# Replacements in a nanobody against a HicA-like toxin

The starting design was a 126-residue nanobody (VHH), modelled against a HicA-like toxin from Actinomycetes with all three CDRs at the interface. Every structure and binding outcome here was computed, and none has been confirmed by experiment.

Target sequence: MNSDIADIVKWARSQEWTVVDDSKGYTRFYNPQGEYITNYPATPSRPNRRMADLKTALKKAGLPWPAPSRKEQRAQRKKGDAK

Starting nanobody: EVQLVESGGGVVQPGGSLRLSCAASGFTSSLPVMYWYRQAAGIERELIASILSPDDTDYVDSVKGRFTISRDNSENTMYLQMNSLRAEDTGLYYCARVKRGSVVTRPNSLNTPAYWGQGTLVTVSS

Predicted structure:
């Protein structure tokens, strides 16, 4: 696994995503429903572009990055509750 | 409770075939990542075959072309078809599955997958 995605992987795990390194040098991302969403290579040829593509694919699939704060996460789950 | 149960092991002559099955129970949904491992006496358990998605399988060189991993999504059962068996294929065969919400990396492969069967013994002898 490329170290540049370590924080994203830790966040994805906390959100019940599954992350699996394969023998072909890719890190694979599966959403909480078990659906394969995207991957990231161990040695990307264009790291900045590839990282942006990863973030976009994860966000579209329901994994926001950067990770929201604990306060933001609570507020998002309780949308409509006045406090 | 989540359980994996292997079956289909036995004694077979060199050049013979066996089909191993791995039945999963207690899973609420399927993840497409599944593995077969084997362990010969006195050595570490080794990964031999993987399903990474419905169309993406991988094998170690020693079994490539002889073993085929497959699955039946409707029954949540995985198979290992073993052909052209050799004496060095003798060992305990385990199926394994990844726990949802886990991270499975090559440096940590011995600490994951989270679910293992008890194994089915394959003996290849003349």
């Amino acid at each position: 696994m490329n170290s540049d995605i370590a924080d994203i992987v830790k966040w994805a795990r906390s959100q019940e995503w599954t992350v699996v390194d394969d023998s072909k040098g890719y890190t694979r991302f599966y959403n909480p429903q078990g659906e394969y969403i995207t991957n990231y290579p161990a040695t990307p040829s264009r790291p900045n572009r590839r990282m942006a593509d990863l973030k976009t694919a994860l966000k579209k699939a329901g994994l926001p990055w950067p990770a929201p704060s604990r306060k933001e996460q609570r507020a998002q789950r309780k949308k409509g509750d006045a406090k | 409770e989540v359980q994996l149960v292997e079956s289909g092991g036995g004694v077979v002559q060199p050049g013979g075939s066996l089909r191993l099955s791995c039945a999963a129970s207690g899973f609420t949904s399927s993840l497409p990542v599944m593995y077969w491992y084997r362990q010969a006496a006195g050595i570490e358990r080794e990964l031999i075959a993987s399903i990474l998605s419905p169309d993406d399988t991988d094998y170690v060189d020693s079994v490539k072309g002889r073993f085929t991993i497959s699955r039946d999504n409707s029954e949540n059962t995985m198979y290992l078809q073993m052909n052209s068996l050799r004496a060095e294929d003798t060992g305990l065969y385990y199926c394994a599955r990844v726990k949802r919400g886990s991270v499975v990396t090559r440096p940590n492969s011995l600490n994951t997958p989270a679910y293992w069967g008890q194994g089915t013994l394959v003996t290849v002898s003349s």

Residues are numbered sequentially along each chain, not by an antibody scheme, and belong to the binder unless marked as the target's.

CDR3 ran alongside a target strand. The backbone of G101 hydrogen-bonded to target T18, while S102 and V104 paired backbone to backbone with target V19, and V104 also with target D21. V103 rested against target helix residues V9 and R13, and R100 reached the target loop at P32 and Q33. In CDR1, L31, P32 and V33 gathered around target Y30. In CDR2, L52 lay against target D22 and R28, D56 formed a salt bridge with that arginine, and D58 hydrogen-bonded to target S23.

Each variant was compared with its parent, the best design up to that point.

## Y35P/D58G/V104I

With Y35P/D58G/V104I, the binder was expected to bind less tightly. Y35 had grazed target V20, D58 had bonded to target S23, and V104 had paired with the strand. The variant could not be placed reliably. Proline may have distorted the backbone and glycine removed a polar side chain, but the replacements were not tested separately. The starting design remained the parent.

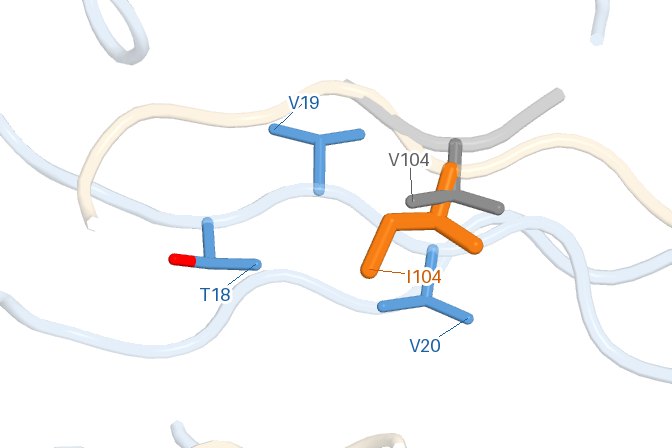
V104I beside target T18, V19 and V20, with the old side chain in gray, the new one in orange and target residues in blue. Here and below, any dashes link polar atoms that lie close in one sampled model; the discussion ignores those that don't recur across predictions.

## G101A/V103D/R106E

For G101A/V103D/R106E, the predicted verdict was a severely impaired binder. G101 had bonded to target T18, V103 had leaned on the target helix, and R106 had brushed target D21. No dependable binding geometry emerged. Plausibly alanine crowded the strand, aspartate put charge into a nonpolar contact, or glutamate was repelled by target D21.

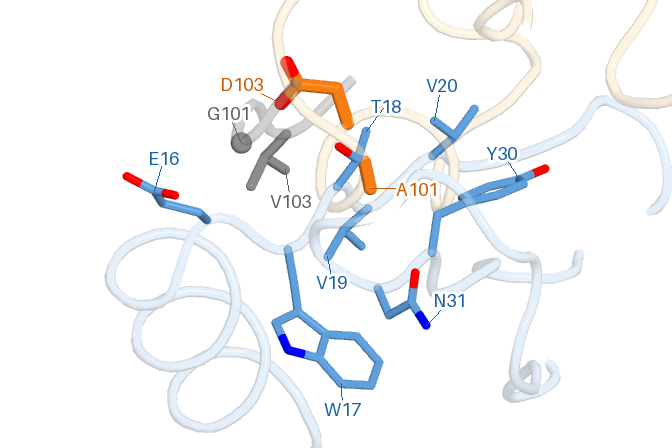
G101A and V103D, laid onto the parent's pose, near target E16 to V20, Y30 and N31.

## S29F

All told, the S29F variant was predicted to bind the target far more strongly, and it became the parent. Neither serine nor phenylalanine at this CDR1 position held a steady contact with the target. Elsewhere, P32 gained contact with target G34, and R100 formed a salt bridge with target E16. The aromatic ring may have helped indirectly, by settling the binder's loops.

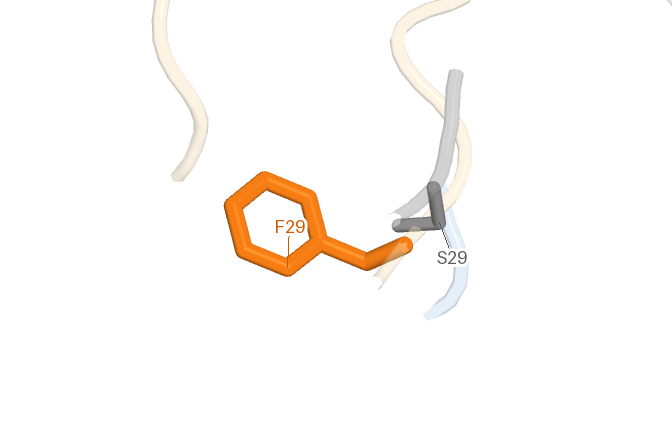
S29F, with no target residue near enough to be drawn.

## F29S/S53G/T112S

F29S/S53G/T112S appeared to impair predicted binding. In CDR2, S53 had rested against target Y36, and glycine gave up that contact. Positions 29 and 112 had no steady partner before or after. The salt bridge from R100 to target E16, which had arrived with F29, disappeared, consistent with an indirect role for the ring, although the other replacements may have contributed.

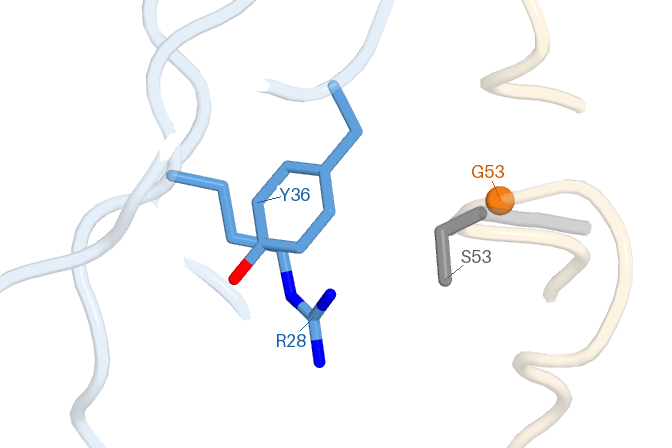
S53G with target R28 and Y36.

## Y35D/N108R

Under Y35D/N108R, the modelled interface became stronger, and both replacements were carried forward. D35 lost the tyrosine's faint contact with target V20, while R108 in CDR3 hydrogen-bonded to the backbone of target D21, which the shorter asparagine had not reached.

CDR1 also shifted its contacts. F29 met target Q33, S30 paired with that residue's backbone, and P32 traded target G34 for T18. Target Y30 lost its contact with V33 and its hydrogen bond with L52. The gain could have come from either replacement.

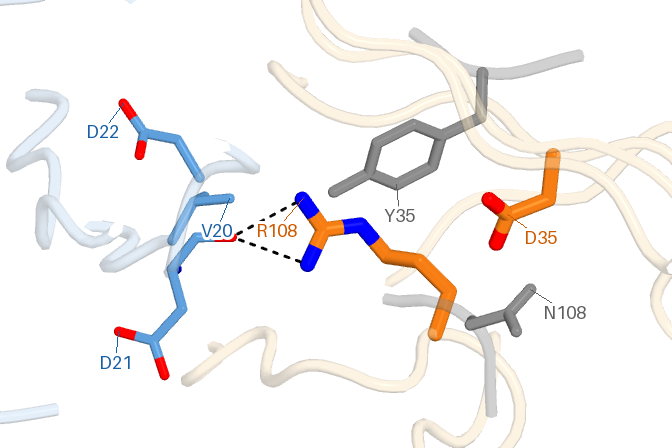
N108R and Y35D with target V20, D21 and D22.

## F29S/V33I/D56N

F29S/V33I/D56N was predicted to render the binder far less potent at binding than its parent. S29 only skimmed target P32 and Q33, and S30 lost its backbone pairing. I33 added contact with target Y30. D56 had by now been hydrogen-bonding to target S23, whereas N56 lay against target R28 instead. Loosening in both CDR1 and CDR2 probably outweighed the added packing.

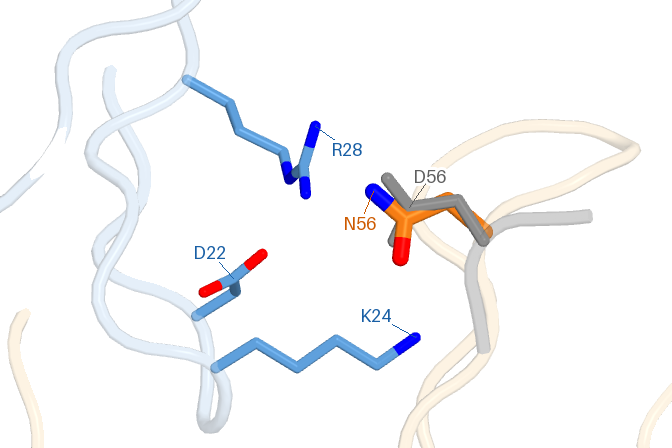
D56N, with the parent laid onto the new pose, near target D22, K24 and R28.

## P32E/S102N

With P32E/S102N, the binder was expected to bind much less tightly. P32 had nestled against target T18 and Y30, and S102 had paired with target V19. The variant's placement was uncertain. Glutamate exchanged a rigid nonpolar ring for a flexible charge, and asparagine may have suited the extended CDR3 backbone poorly.

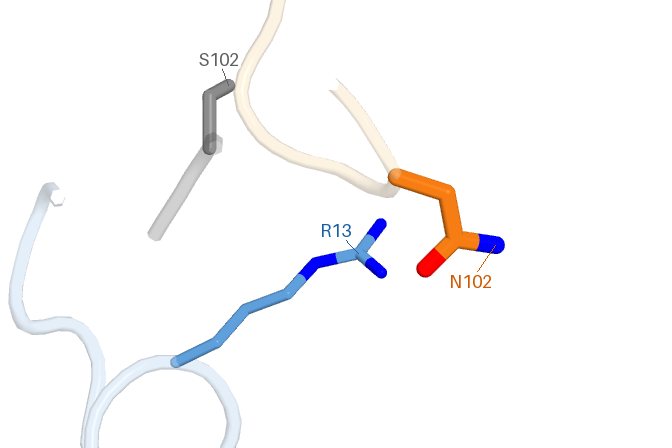
S102N, laid onto the parent's pose, beside target R13.

## S102R/R108G

The computed verdict on S102R/R108G was a greatly impaired binder. S102 and R108 had bonded to the backbone of target V19 and D21, respectively, and the variant found no reliable position. Glycine removed the long side chain at 108, while arginine at 102 may have brought unwelcome bulk and positive charge toward target R13.

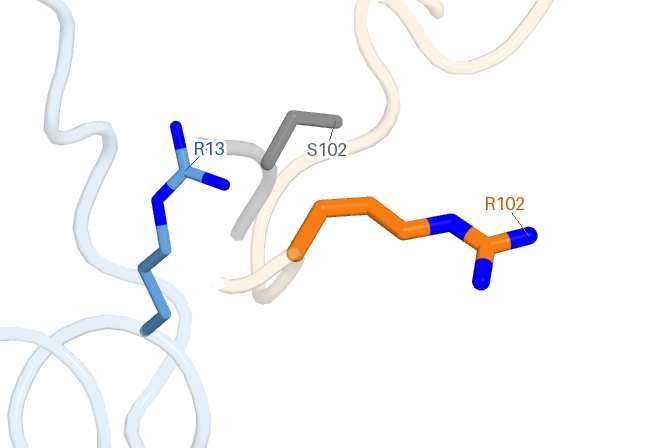
S102R beside target R13.

## F29L/S102T

Overall, the F29L/S102T variant bound far more weakly in the prediction. T102 preserved the pairing with target V19, but L29 lost the ring's contact with target Q33, and the S30 backbone bond went too. L52 also left target R28 and Y30. Leucine may be an inadequate substitute for the aromatic ring, though a cost from branched threonine could not be excluded.

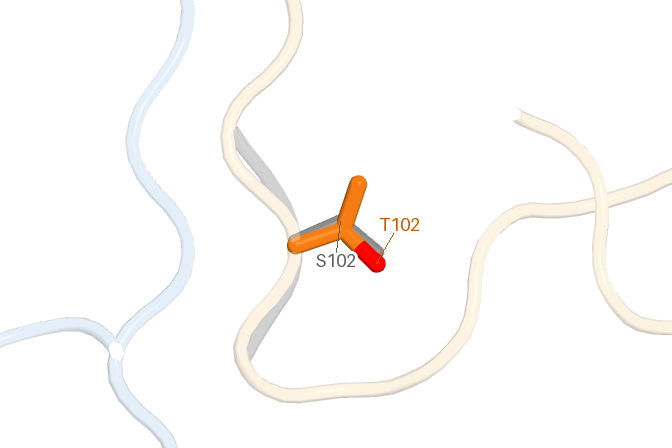
S102T, with no target residue within drawing range.

## S53M/V104I/T112D

S53M/V104I/T112D appeared to improve predicted binding, and this variant became the parent. S53 had only grazed target R28, whereas M53 made backbone hydrogen bonds to target R28 and Y30. I104 kept valine's strand pairing and contact with target V20, and position 112 still had no steady partner.

Nearby, P54 met target Y36, D56 formed a salt bridge with target K24, and D58 settled against target S23. L52 lost contact with target R28 and Y30, and R108 lost its bond to target D21. The pattern suggested a better seated CDR2, without isolating any one replacement.

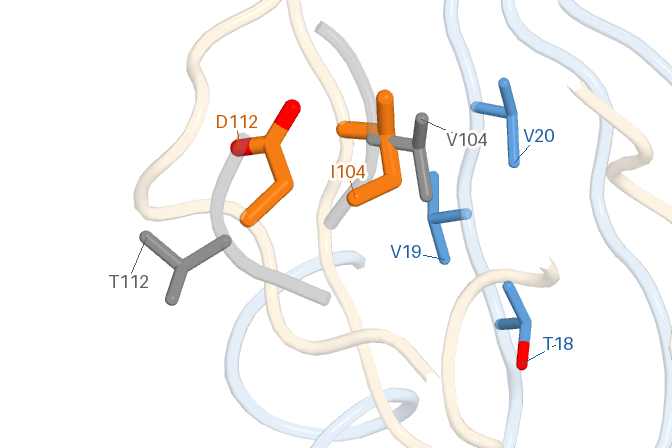
V104I and T112D with target T18, V19 and V20.

## R106D

Under R106D, the interface was predicted to become much weaker. In the parent, this CDR3 arginine lay along target D21, D22 and S23 and hydrogen-bonded to the backbone of both aspartates. The variant could not be placed with confidence. As a lone replacement, it tied the loss to position 106: aspartate cannot donate those bonds and was probably repelled by the acidic patch.

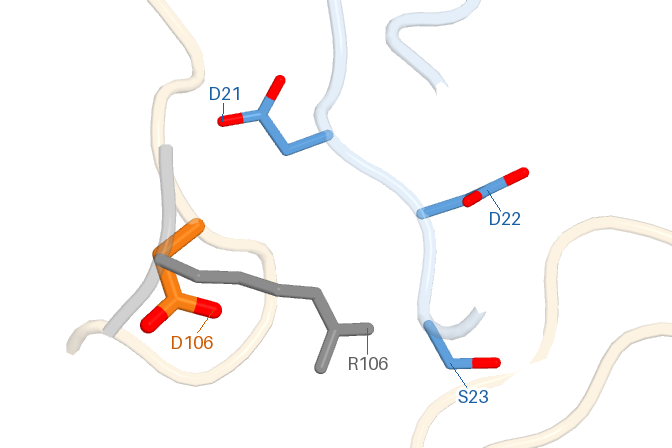
R106D, laid onto the parent's pose, with target D21, D22 and S23.

## L52F/R106L

L52F/R106L was expected to leave the binder far less potent at binding than the parent. L52 had fitted against target V20 and D22, beside the patch held by R106. No trustworthy arrangement resulted. Leucine at 106 lacked arginine's charge and side-chain donors, and phenylalanine may have been too large for position 52.

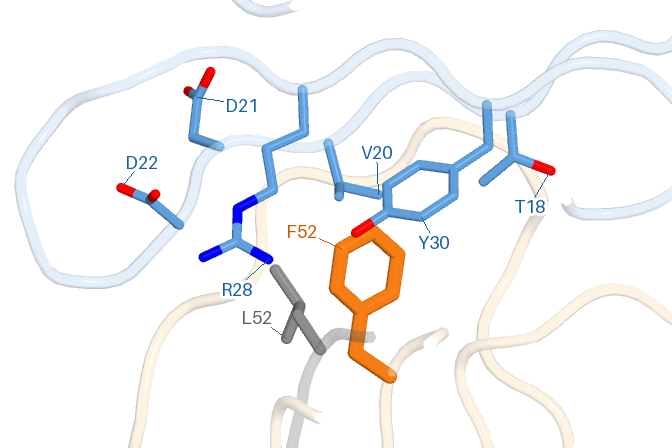
L52F among target T18, V20, D21, D22, R28 and Y30.

## I104W/T105Q

With I104W/T105Q, much looser binding was expected. I104 had paired with the target strand and covered target V20, while T105 had made only glancing contact with target M1 and D21. The variant's position was unresolved. Tryptophan's bulk may have pushed the paired backbones apart, although glutamine's share was unknown.

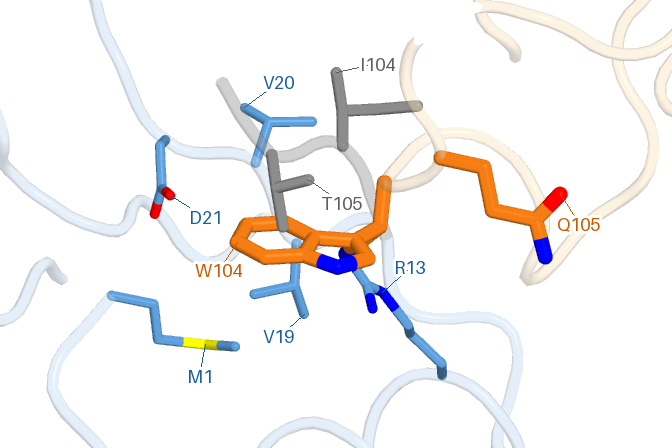
I104W and T105Q with target M1, R13, V19, V20 and D21.

## D35Y/M53G/R106D

For D35Y/M53G/R106D, the modelled verdict was a much poorer binder. Y35 again brushed target V20, but G53 lost the bonds to target R28 and Y30, and D106 kept none of arginine's contacts. P54 also left target Y36. Renewed CDR1 packing against target Y30 did not compensate. R106D had been very costly alone and could have accounted for much of this loss.

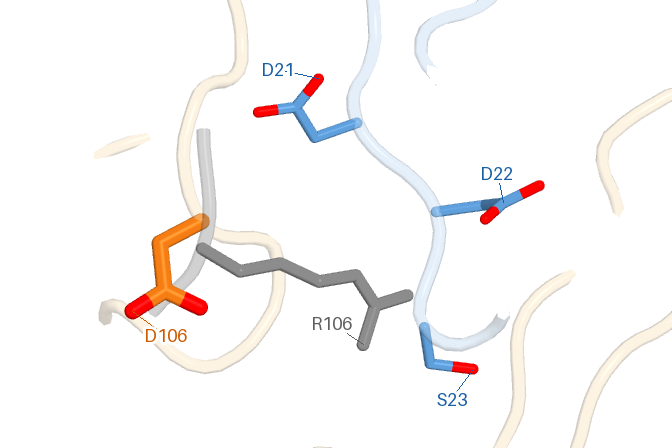
R106D with target D21, D22 and S23.

## P54N/D56R/R100M

All told, P54N/D56R/R100M was computed to bind far more weakly. P54 had touched target Y36, while D56 and R100 had formed salt bridges with target K24 and E16, respectively. No credible complex was obtained. Neither charge pair could survive these replacements, and arginine at 56 may have been repelled by target K24 and R28.

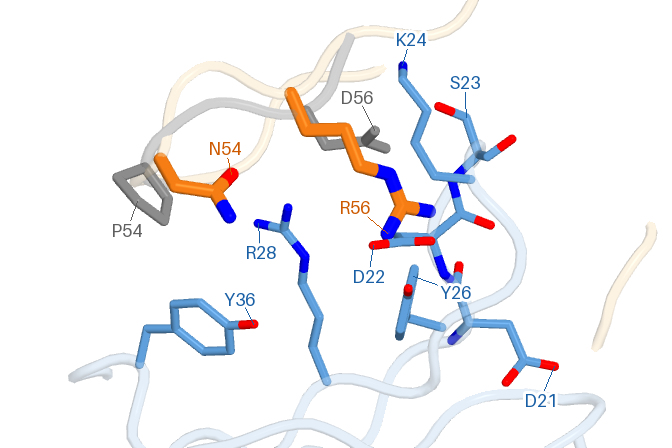
D56R and P54N, laid onto the parent's pose, with target D21 to K24, Y26, R28 and Y36.

## L52Q/D58G/R100G

L52Q/D58G/R100G appeared to impair predicted binding severely. L52 had contacted target V20 and D22, D58 target S23, and R100 target E16 and P32. The variant had no well-defined placement. A polar group beside target V20, two missing side chains and added loop flexibility were all plausible causes.

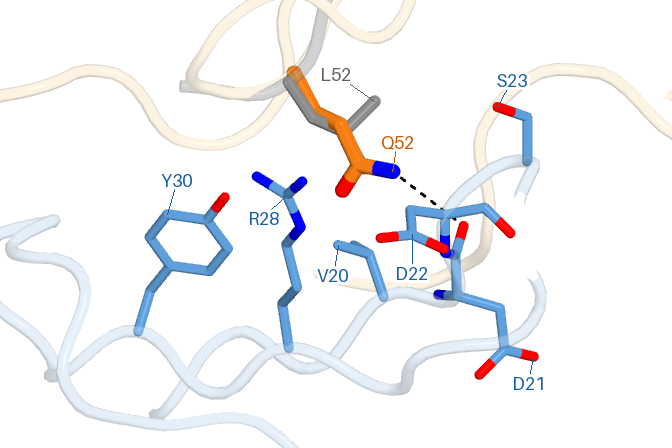
L52Q with target V20 to S23, R28 and Y30.

## D56N/R100K/I104M

Under D56N/R100K/I104M, the computed interface became weaker. N56 kept its hydrogen bonds to target S23 and avoided the like charge of target D22, but lost the salt bridge to target K24. K100 still touched target E16 and P32, without arginine's salt bridge or hydrogen bond. M104 retained the strand pairing, though R106 lost its bonds to the target backbone. These conservative replacements seemed to preserve the general fit while shedding polar interactions.

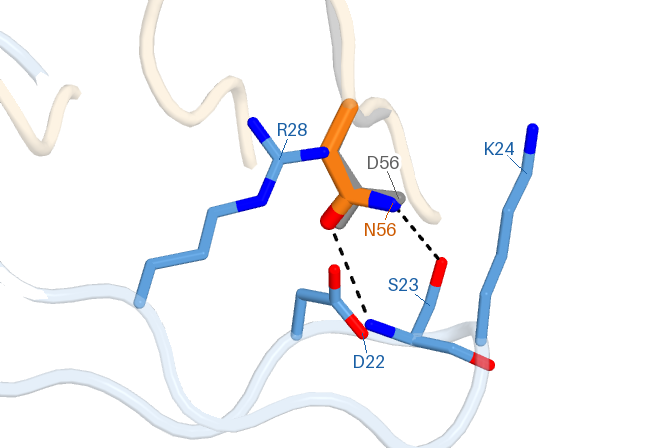
D56N with target D22, S23, K24 and R28.

## T57Y

T57Y was predicted to leave the binder about as potent at binding as the parent, which was retained. Both threonine and tyrosine at this CDR2 position merely skimmed target S23, suggesting that the ring had room but little to engage.

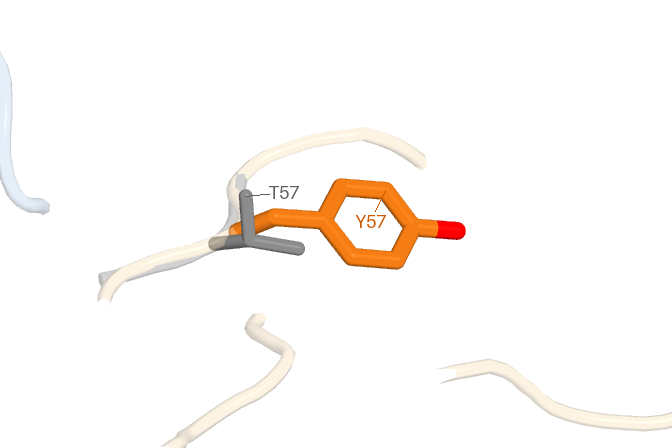
T57Y, with no target residue close enough to show.

## S29F/Y35D/S53M/V104I/N108R/T112D

The best design overall carried S29F/Y35D/S53M/V104I/N108R/T112D. It was predicted to bind far better than the starting design, with a confidently modelled interface.

Final nanobody: EVQLVESGGGVVQPGGSLRLSCAASGFTFSLPVMDWYRQAAGIERELIASILMPDDTDYVDSVKGRFTISRDNSENTMYLQMNSLRAEDTGLYYCARVKRGSVITRPRSLNDPAYWGQGTLVTVSS

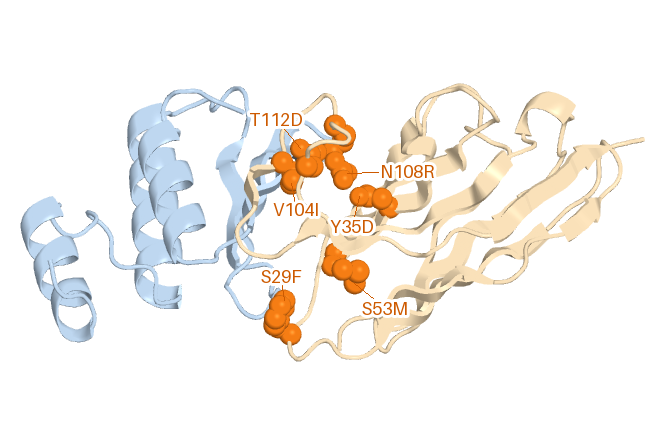
The whole final complex, with the target in pale blue, the binder in pale orange and side chains that differ from the start as orange spheres.

## What the predictions favored for this target

The predictions favored a CDR3 that paired with the target strand from T18 to D21, using small G101 and S102, nonpolar V103 against the target helix, and valine or isoleucine at 104 over target V20. Arginines flanked this segment, with R100 at target E16 and R106 at target D21 and D22. The evidence was most direct for R106.

In CDR1, they favored phenylalanine at 29, the only replacement that helped when tested alone, along with the S30 backbone at target Q33 and compact nonpolar P32 and V33 against target Y30 and V20. In CDR2, the preferred arrangement had L52 beside target V20, M53 making backbone bonds to target R28 and Y30, P54 against target Y36, and acidic D55 and D56 facing target R28 and K24. Position 57 tolerated tyrosine. D35, R108 and D112 arrived in favorable combinations but held no steady contact in the final complex.

The clearest thing to avoid was an acidic residue at 106. Variants also fared worse when they lost the ring at 29, enlarged 102, placed charge at 32 or 103, put tryptophan at 104, or replaced L52, D56 or R100, though each of those changes was made only alongside others.